The target was an archaeal gamma-glutamylcyclotransferase AIG2-like domain-containing protein.

Target sequence: MADLVFVYGTLTDDEQVATLLDSYRFISDAVCTGLRRVDGRYPTLVPGESVTGRLLETDEIDRLDRYEGVERGLYHRLPVSLDPPVAATTATTTASVYLAAPNAVGLGSLDRHWPGEGGFADRVDSHLASTTIRPIRENG

Starting antibody Fv, with VH and VL each numbered sequentially: VH: QVQLVQSGAEVKKPGASVKVSCKASGYTFTEYWLHWVRQAPGQGLEWMGYIEPYDSHAKYNEKFRGKATMTSDTSASTAYMELSSLRSDDTAVYYCARSETPSLYFDYWGQGTTVTVSS VL: DIVMTQSPSTLSASVGDRVTITCKASQDIGYSLAWYQQKPGKAPKLLISDADSLESGVPSRFSGSGSGTEFTLTISSLQPDDFATYFCQQYKLFPLTFGQGTKLEIK

Modelled complex:
Amino acid sequence: MADLVFVYGTLTDDEQVATLLDSYRFISDAVCTGLRRVDGRYPTLVPGESVTGRLLETDEIDRLDRYEGVERGLYHRLPVSLDPPVAATTATTTASVYLAAPNAVGLGSLDRHWPGEGGFADRVDSHLASTTIRPIRENG
Amino acid sequence: QVQLVQSGAEVKKPGASVKVSCKASGYTFTEYWLHWVRQAPGQGLEWMGYIEPYDSHAKYNEKFRGKATMTSDTSASTAYMELSSLRSDDTAVYYCARSETPSLYFDYWGQGTTVTVSS
Amino acid sequence: DIVMTQSPSTLSASVGDRVTITCKASQDIGYSLAWYQQKPGKAPKLLISDADSLESGVPSRFSGSGSGTEFTLTISSLQPDDFATYFCQQYKLFPLTFGQGTKLEIK
């Protein structure tokens, strides 16, 4: 029903999200450990120390997917461990994150940022298994 | 090949309403966003909002919320904008324009529809 | 709202001249800027996207540059067809906003 998304770019701005979605709520600020932001024409995340963002709850995930161009292969929406769970999403142990597809956002060889063996998708999945999002509760 | 063809000019009295149409051709209507942009006489361009034809979802520049109503008919590949409670300062040319995402530049424009509101 | 300010408001030039039009944003918009040409009674036509990417079918005498808050449109050698009004547009943040326009006139 409702989905939880870790956002780290323009979607961290309430007014910008309000111009895209009808129904949403910012739960808290959050830190994603294991990824860092890279900027270009379009922002994305790659392996790194950490990145600060926000947790966004919405039942309009299909609209975000269209905005992010998921069906056109621009971004992928992938789950990342959420610890601890946030009160608004009591059964949820993951939050979704949007990551750029290889070569989609003008970052040169995005493939080189992801360590390990095998195909790009397998290497991303392996790294995300050790990646954690932590809510920041006291002052959003 | 891509075309946006708008309805013809309108002359209205204050208090009336008007509905402008924008018929799209040459592309898959549901894969792009359609925006409405106005240009008052001797003035620049103002973004009014967009419609997502995929599900007829509309979002408005706050300045025009309550004034404009944007809809679409996917089976006719046509977007509409209705302006209500017209005033003389609503006199302008109204354009529809296409974008690949909601926050982007406009690659194709309709020819414009002149709406004149006069006593 | 991001305010886009163009200069000059009116520019007089002759065929063959090199002209430059500037556009300033009230805050950093990265490369999220487009330029349009508009002739009287016609819709705007996209010339340049992403600050410096020339659109297909647009003559190579048009070029764009800049990032952040300052941007320029340059026409290297004016042709008769280039006398028009030019607008910049930012698409970094909603609401989408345009510059007030620069009218390029024959001297």

All structures and changes in binding described here were predicted by computation, and none was measured in the laboratory.

## Round 1: VH position 57

When H to F at position 57 of VH was applied, binding was predicted to weaken sharply. The histidine, in CDR-H2, had rested against target D22 and R63 and hydrogen bonded to both. Phenylalanine kept a flat ring but lacked the nitrogens needed for those bonds, which probably explained why the variant could not be placed reliably on the target. The starting antibody remained the working design.

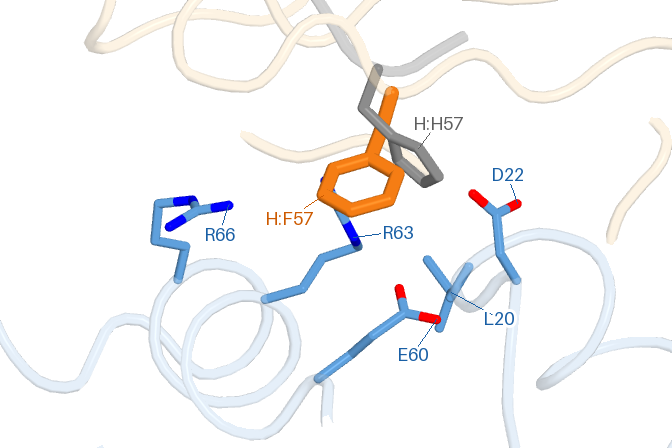
H (gray) to F (orange) at VH position 57, overlaid on the earlier pose, with target L20, D22, E60, R63 and R66 in blue. These views use one predicted model apiece and draw its polar contacts as dashes; the description keeps to bonds found in a majority of the models.

## Round 2: VH position 55

The variant with D to S at position 55 of VH had a much lower predicted affinity than the working design. This CDR-H2 aspartate had formed salt bridges with R63 and R66, two arginines on a target helix. Serine could offer a hydrogen bond but no negative charge to balance them. No dependable binding arrangement emerged, and D55 was kept.

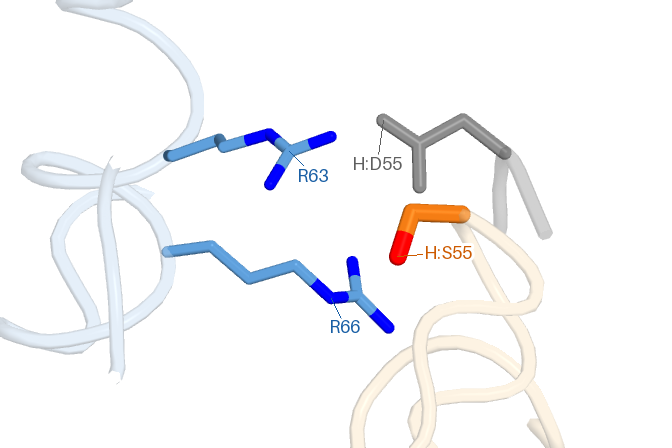
D to S at VH position 55, with target R63 and R66.

## Round 3: VH position 52

In the mutant with E to H at position 52 of VH, modelled binding was greatly diminished. Like D55 in the same loop, the glutamate had paired with both target R63 and R66. With a largely neutral histidine there, the geometry of the complex became uncertain, suggesting that one carboxylate was not enough for the two arginines. The replacement was discarded.

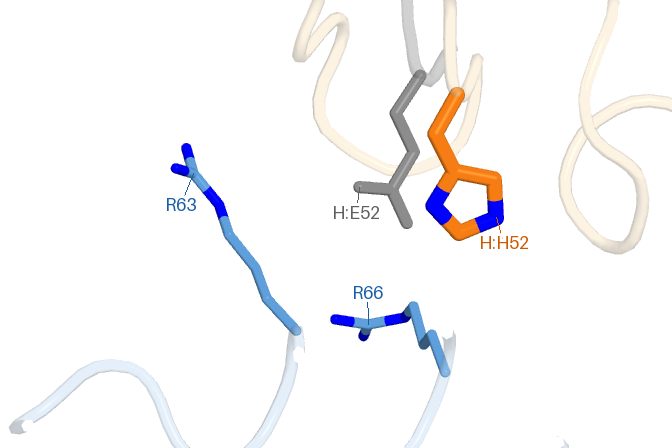
E to H at VH position 52, with target R63 and R66.

## Round 4: VL position 31

Against the working design, Y to V at position 31 of VL lost heavily on predicted binding. The tyrosine, in CDR-L1, had only grazed target R41, yet the valine variant had no well-defined position on the target. So faint a contact did not explain so large a loss, though a branched valine may have altered the shape of the loop. Y31 stayed.

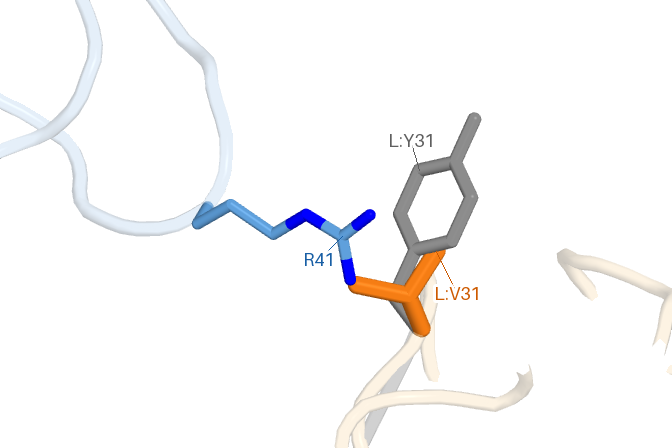
Y to V at VL position 31, overlaid on the earlier pose beside target R41.

## Round 5: VH position 55

With D to L at position 55 of VH, the hold on the target was expected to weaken severely. Leucine branches much as aspartate does, but it put hydrocarbon where salt bridges to target R63 and R66 had been, and the complex could no longer be modelled with confidence. Since polar serine had fared as poorly, the missing charge was the likely common cause. The working design was unchanged.

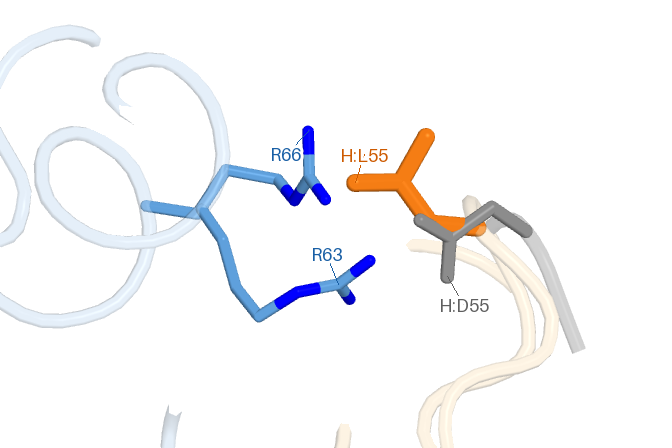
D to L at VH position 55, overlaid on the earlier pose beside target R63 and R66.

## Round 6: VL position 31

For the variant with Y to Q at position 31 of VL, computed affinity fell far below that of the working design. Tyrosine's light touch on target R41 gave way to an uncertain placement of the whole antibody, and again the contacts offered little explanation. Glutamine and valine differ in shape and polarity but both lack a ring, which hinted that the ring mattered. The tyrosine was retained.

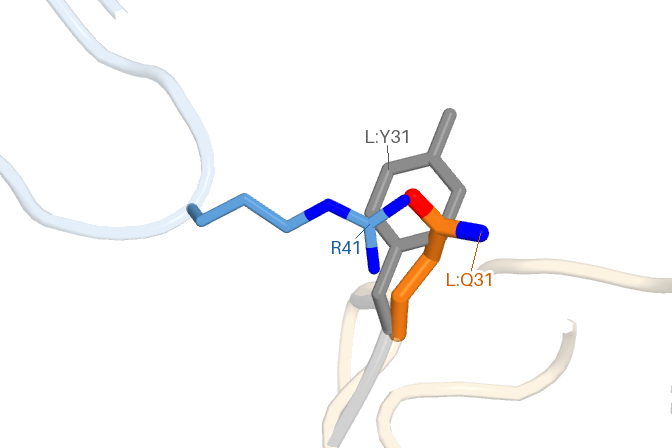
Y to Q at VL position 31, overlaid on the earlier pose beside target R41.

## Round 7: VH position 59

The mutant with K to Y at position 59 of VH showed much diminished binding in the prediction. This CDR-H2 lysine had hydrogen bonded to the backbone of target A18 and L21, lain against T19 and formed a salt bridge with D22. A slender, positively charged side chain suited this spot, where a helix ended beside an acidic residue. The bulky, neutral tyrosine presumably could not do the same work. It gave no convincing complex and was dropped.

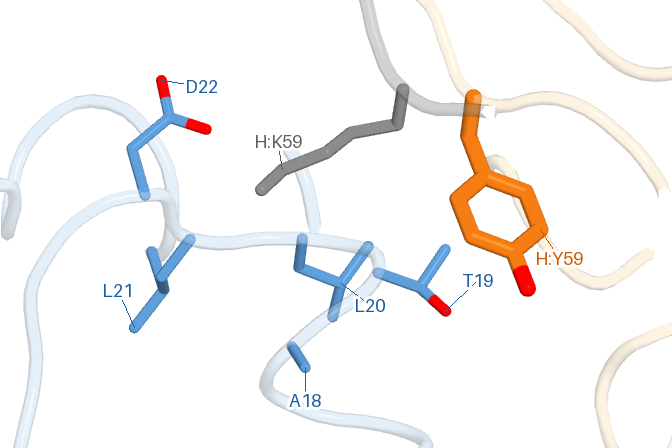
K to Y at VH position 59, with target A18 through D22.

## Round 8: VH position 59

Compared with the working design, K to Q at position 59 of VH was predicted to lose by a wide margin. Glutamine was flexible and able to donate hydrogen bonds, but it was shorter than lysine and could not form the salt bridge to target D22. Its mode of binding was left unresolved. Together with the tyrosine result, this pointed to a need for lysine's charge and perhaps its reach, and K59 was kept.

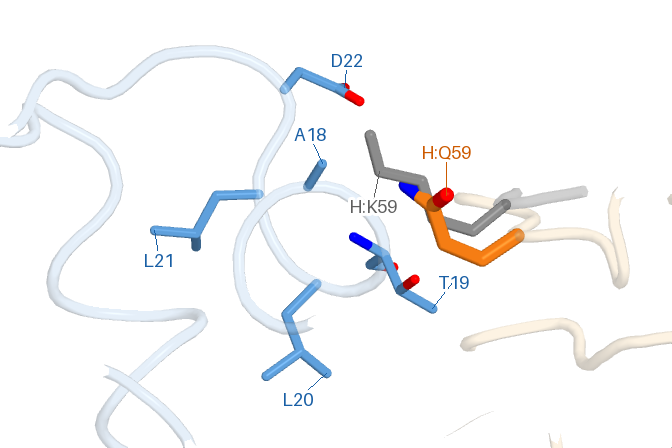
K to Q at VH position 59, with target A18 through D22.

## Round 9: VL position 93

When L to S at position 93 of VL was introduced, modelled binding weakened greatly. The leucine, in CDR-L3, had leaned against Q16 on a target helix. The small, polar serine probably left too little surface to maintain that packing, and the variant could not be positioned with any certainty. It was not carried forward.

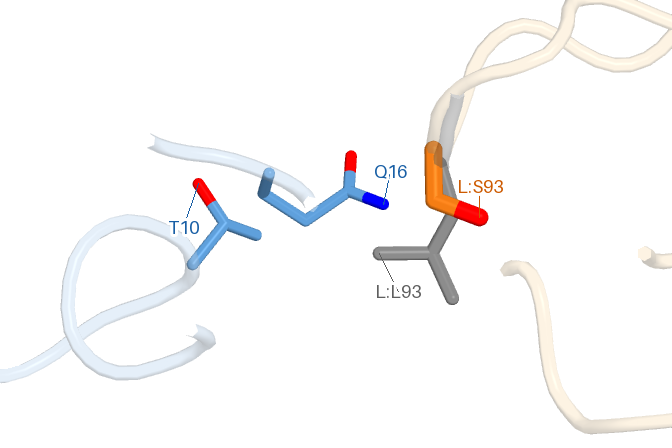
L to S at VL position 93, overlaid on the earlier pose beside target T10 and Q16.

## Round 10: VL position 92

The variant with K to L at position 92 of VL roughly matched the working design in predicted affinity. The CDR-L3 lysine had just brushed target T10, whereas leucine settled against it. The added nonpolar contact was apparently too modest to matter, and the working design kept its lysine.

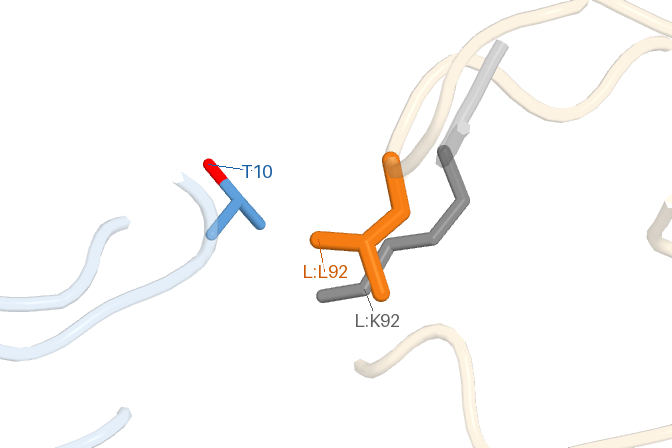
K to L at VL position 92, with target T10.

## Round 11: VL position 30

In the mutant with G to L at position 30 of VL, computed binding was enhanced. The CDR-L1 glycine, having no side chain, had made no consistent contact with the target. Leucine reached target D39 and packed against it, so the gain plausibly came from covering surface that had gone unused. This variant became the working design.

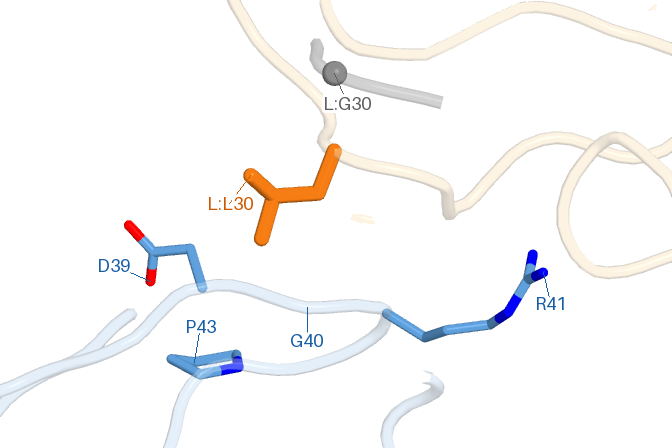
G to L at VL position 30, with target D39, G40, R41 and P43.

## Round 12: VH position 57

Against the working design, now carrying VL L30, H to F at position 57 of VH again lost heavily on predicted binding. The histidine had still been hydrogen bonded to target D22 and R63, and without it no trustworthy arrangement was found. The extra VL contact evidently could not compensate, and H57 remained.

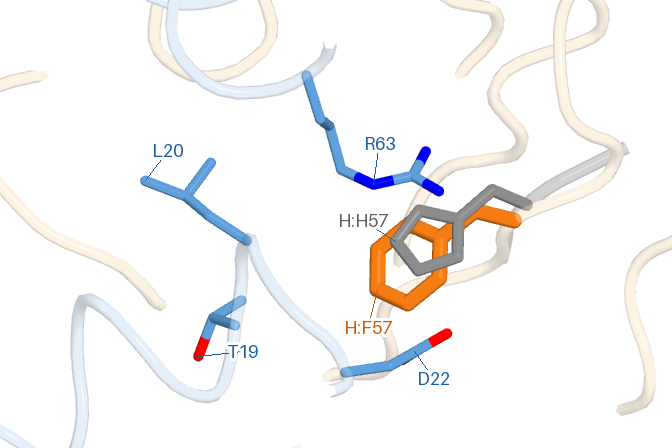
H to F at VH position 57, overlaid on the earlier pose beside target T19, L20, D22 and R63.

## Round 13: VL position 92

When K to Y at position 92 of VL was applied, binding was predicted to strengthen. In the current working design, the lysine lay near target R37, bringing two positive charges together. Tyrosine removed that pairing and packed against target T10.

Leucine had also been neutral and had also met T10, without benefit, but it was tried before VL L30 was present, when the approach to R37 had not been seen. Relief of repulsion, the broader aromatic surface or both could therefore have accounted for the gain. Y92 joined L30 in the working design.

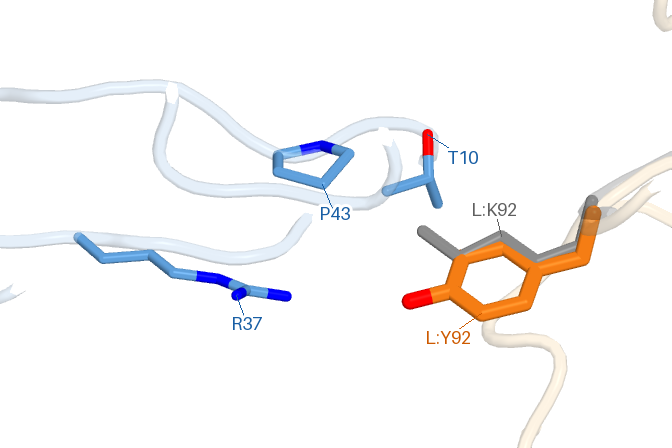
K to Y at VL position 92, with target T10, R37 and P43.

## Round 14: VL position 31

The variant with Y to H at position 31 of VL had about the same computed affinity as the working design. By now the tyrosine lay against target G40 and R41, while histidine only skimmed them. Its tolerance fitted a preference for a flat ring, although valine and glutamine had been tested without VL L30 and Y92, which may have cushioned this replacement. Y31 was kept.

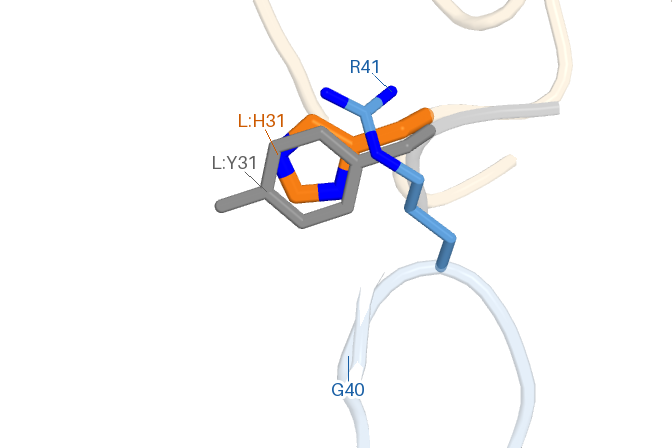
Y to H at VL position 31, with target G40 and R41.

## Round 15: VH position 103

The mutant with S to P at position 103 of VH showed enhanced binding in the prediction. The CDR-H3 serine had made only glancing contact with target Y67, and proline made similarly faint contact with target Y42. The larger changes lay elsewhere. VH W33 exchanged target R66 for L20 and Y67, VH T101 came to rest against Y67, and VH P102 left L20 and Y67. Because proline restricts the backbone, it may have favored a loop shape that seated these residues better. The replacement was adopted.

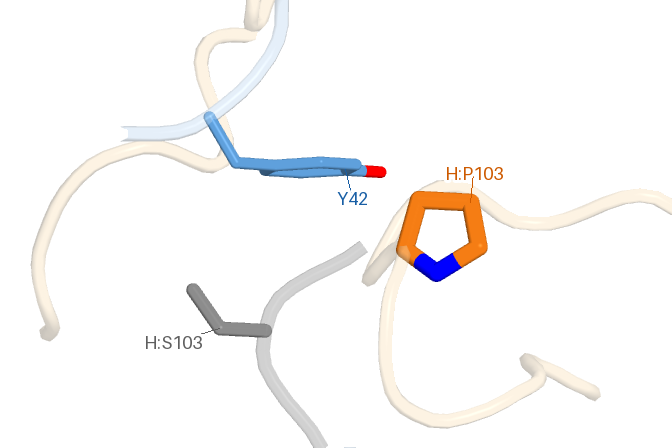
S to P at VH position 103, with the previous binder overlaid on the new pose beside target Y42.

## The resulting design

The best design combined G to L at position 30 and K to Y at position 92 of VL with S to P at position 103 of VH. Its interface was modelled with confidence, and its predicted binding was far better than that of the starting antibody.

Final sequence: VH: QVQLVQSGAEVKKPGASVKVSCKASGYTFTEYWLHWVRQAPGQGLEWMGYIEPYDSHAKYNEKFRGKATMTSDTSASTAYMELSSLRSDDTAVYYCARSETPPLYFDYWGQGTTVTVSS VL: DIVMTQSPSTLSASVGDRVTITCKASQDILYSLAWYQQKPGKAPKLLISDADSLESGVPSRFSGSGSGTEFTLTISSLQPDDFATYFCQQYYLFPLTFGQGTKLEIK

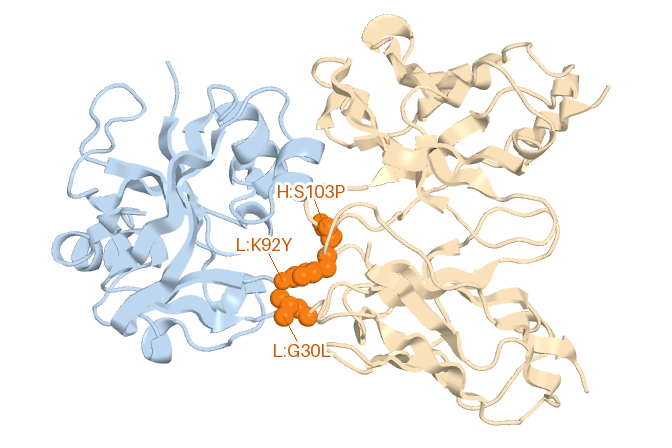
The final complex, with the target in pale blue, the binder in pale orange and the side chains that differ from the start as orange spheres.

## What the predictions favored

The predictions favored a closely matched set of charged and polar side chains in CDR-H2. Target R63 and R66 called for carboxylates at both VH 52 and 55, D22 and R63 for a hydrogen-bonding histidine at VH 57, and the stretch from A18 to D22 for a lysine at VH 59.

In VL they favored side chains large enough to pack: leucine at 30 against target D39 and P43, tyrosine at 92 against T10, leucine at 93 against T10 and Q16, and probably an aromatic ring at 31 beside G40 and R41.

In CDR-H3 they favored proline at VH 103. With it in place, VH E100 formed a salt bridge with target R72, and VH P102 nestled against target Y42, E68 and L74. Elsewhere, VL F94 covered target Q16, T19 and L20, and VL D52 paired with target R41, though none of these four binder residues was tested by replacement.

The changes to avoid were neutralizing the charges at VH 52, 55 or 59, putting a nonpolar ring at VH 57, shrinking VL 93 to serine and, at least in the starting antibody, removing the ring at VL 31. Predicted binding improved when the polar network was left intact and replacements were made at positions that had little contact with the target or faced a like charge.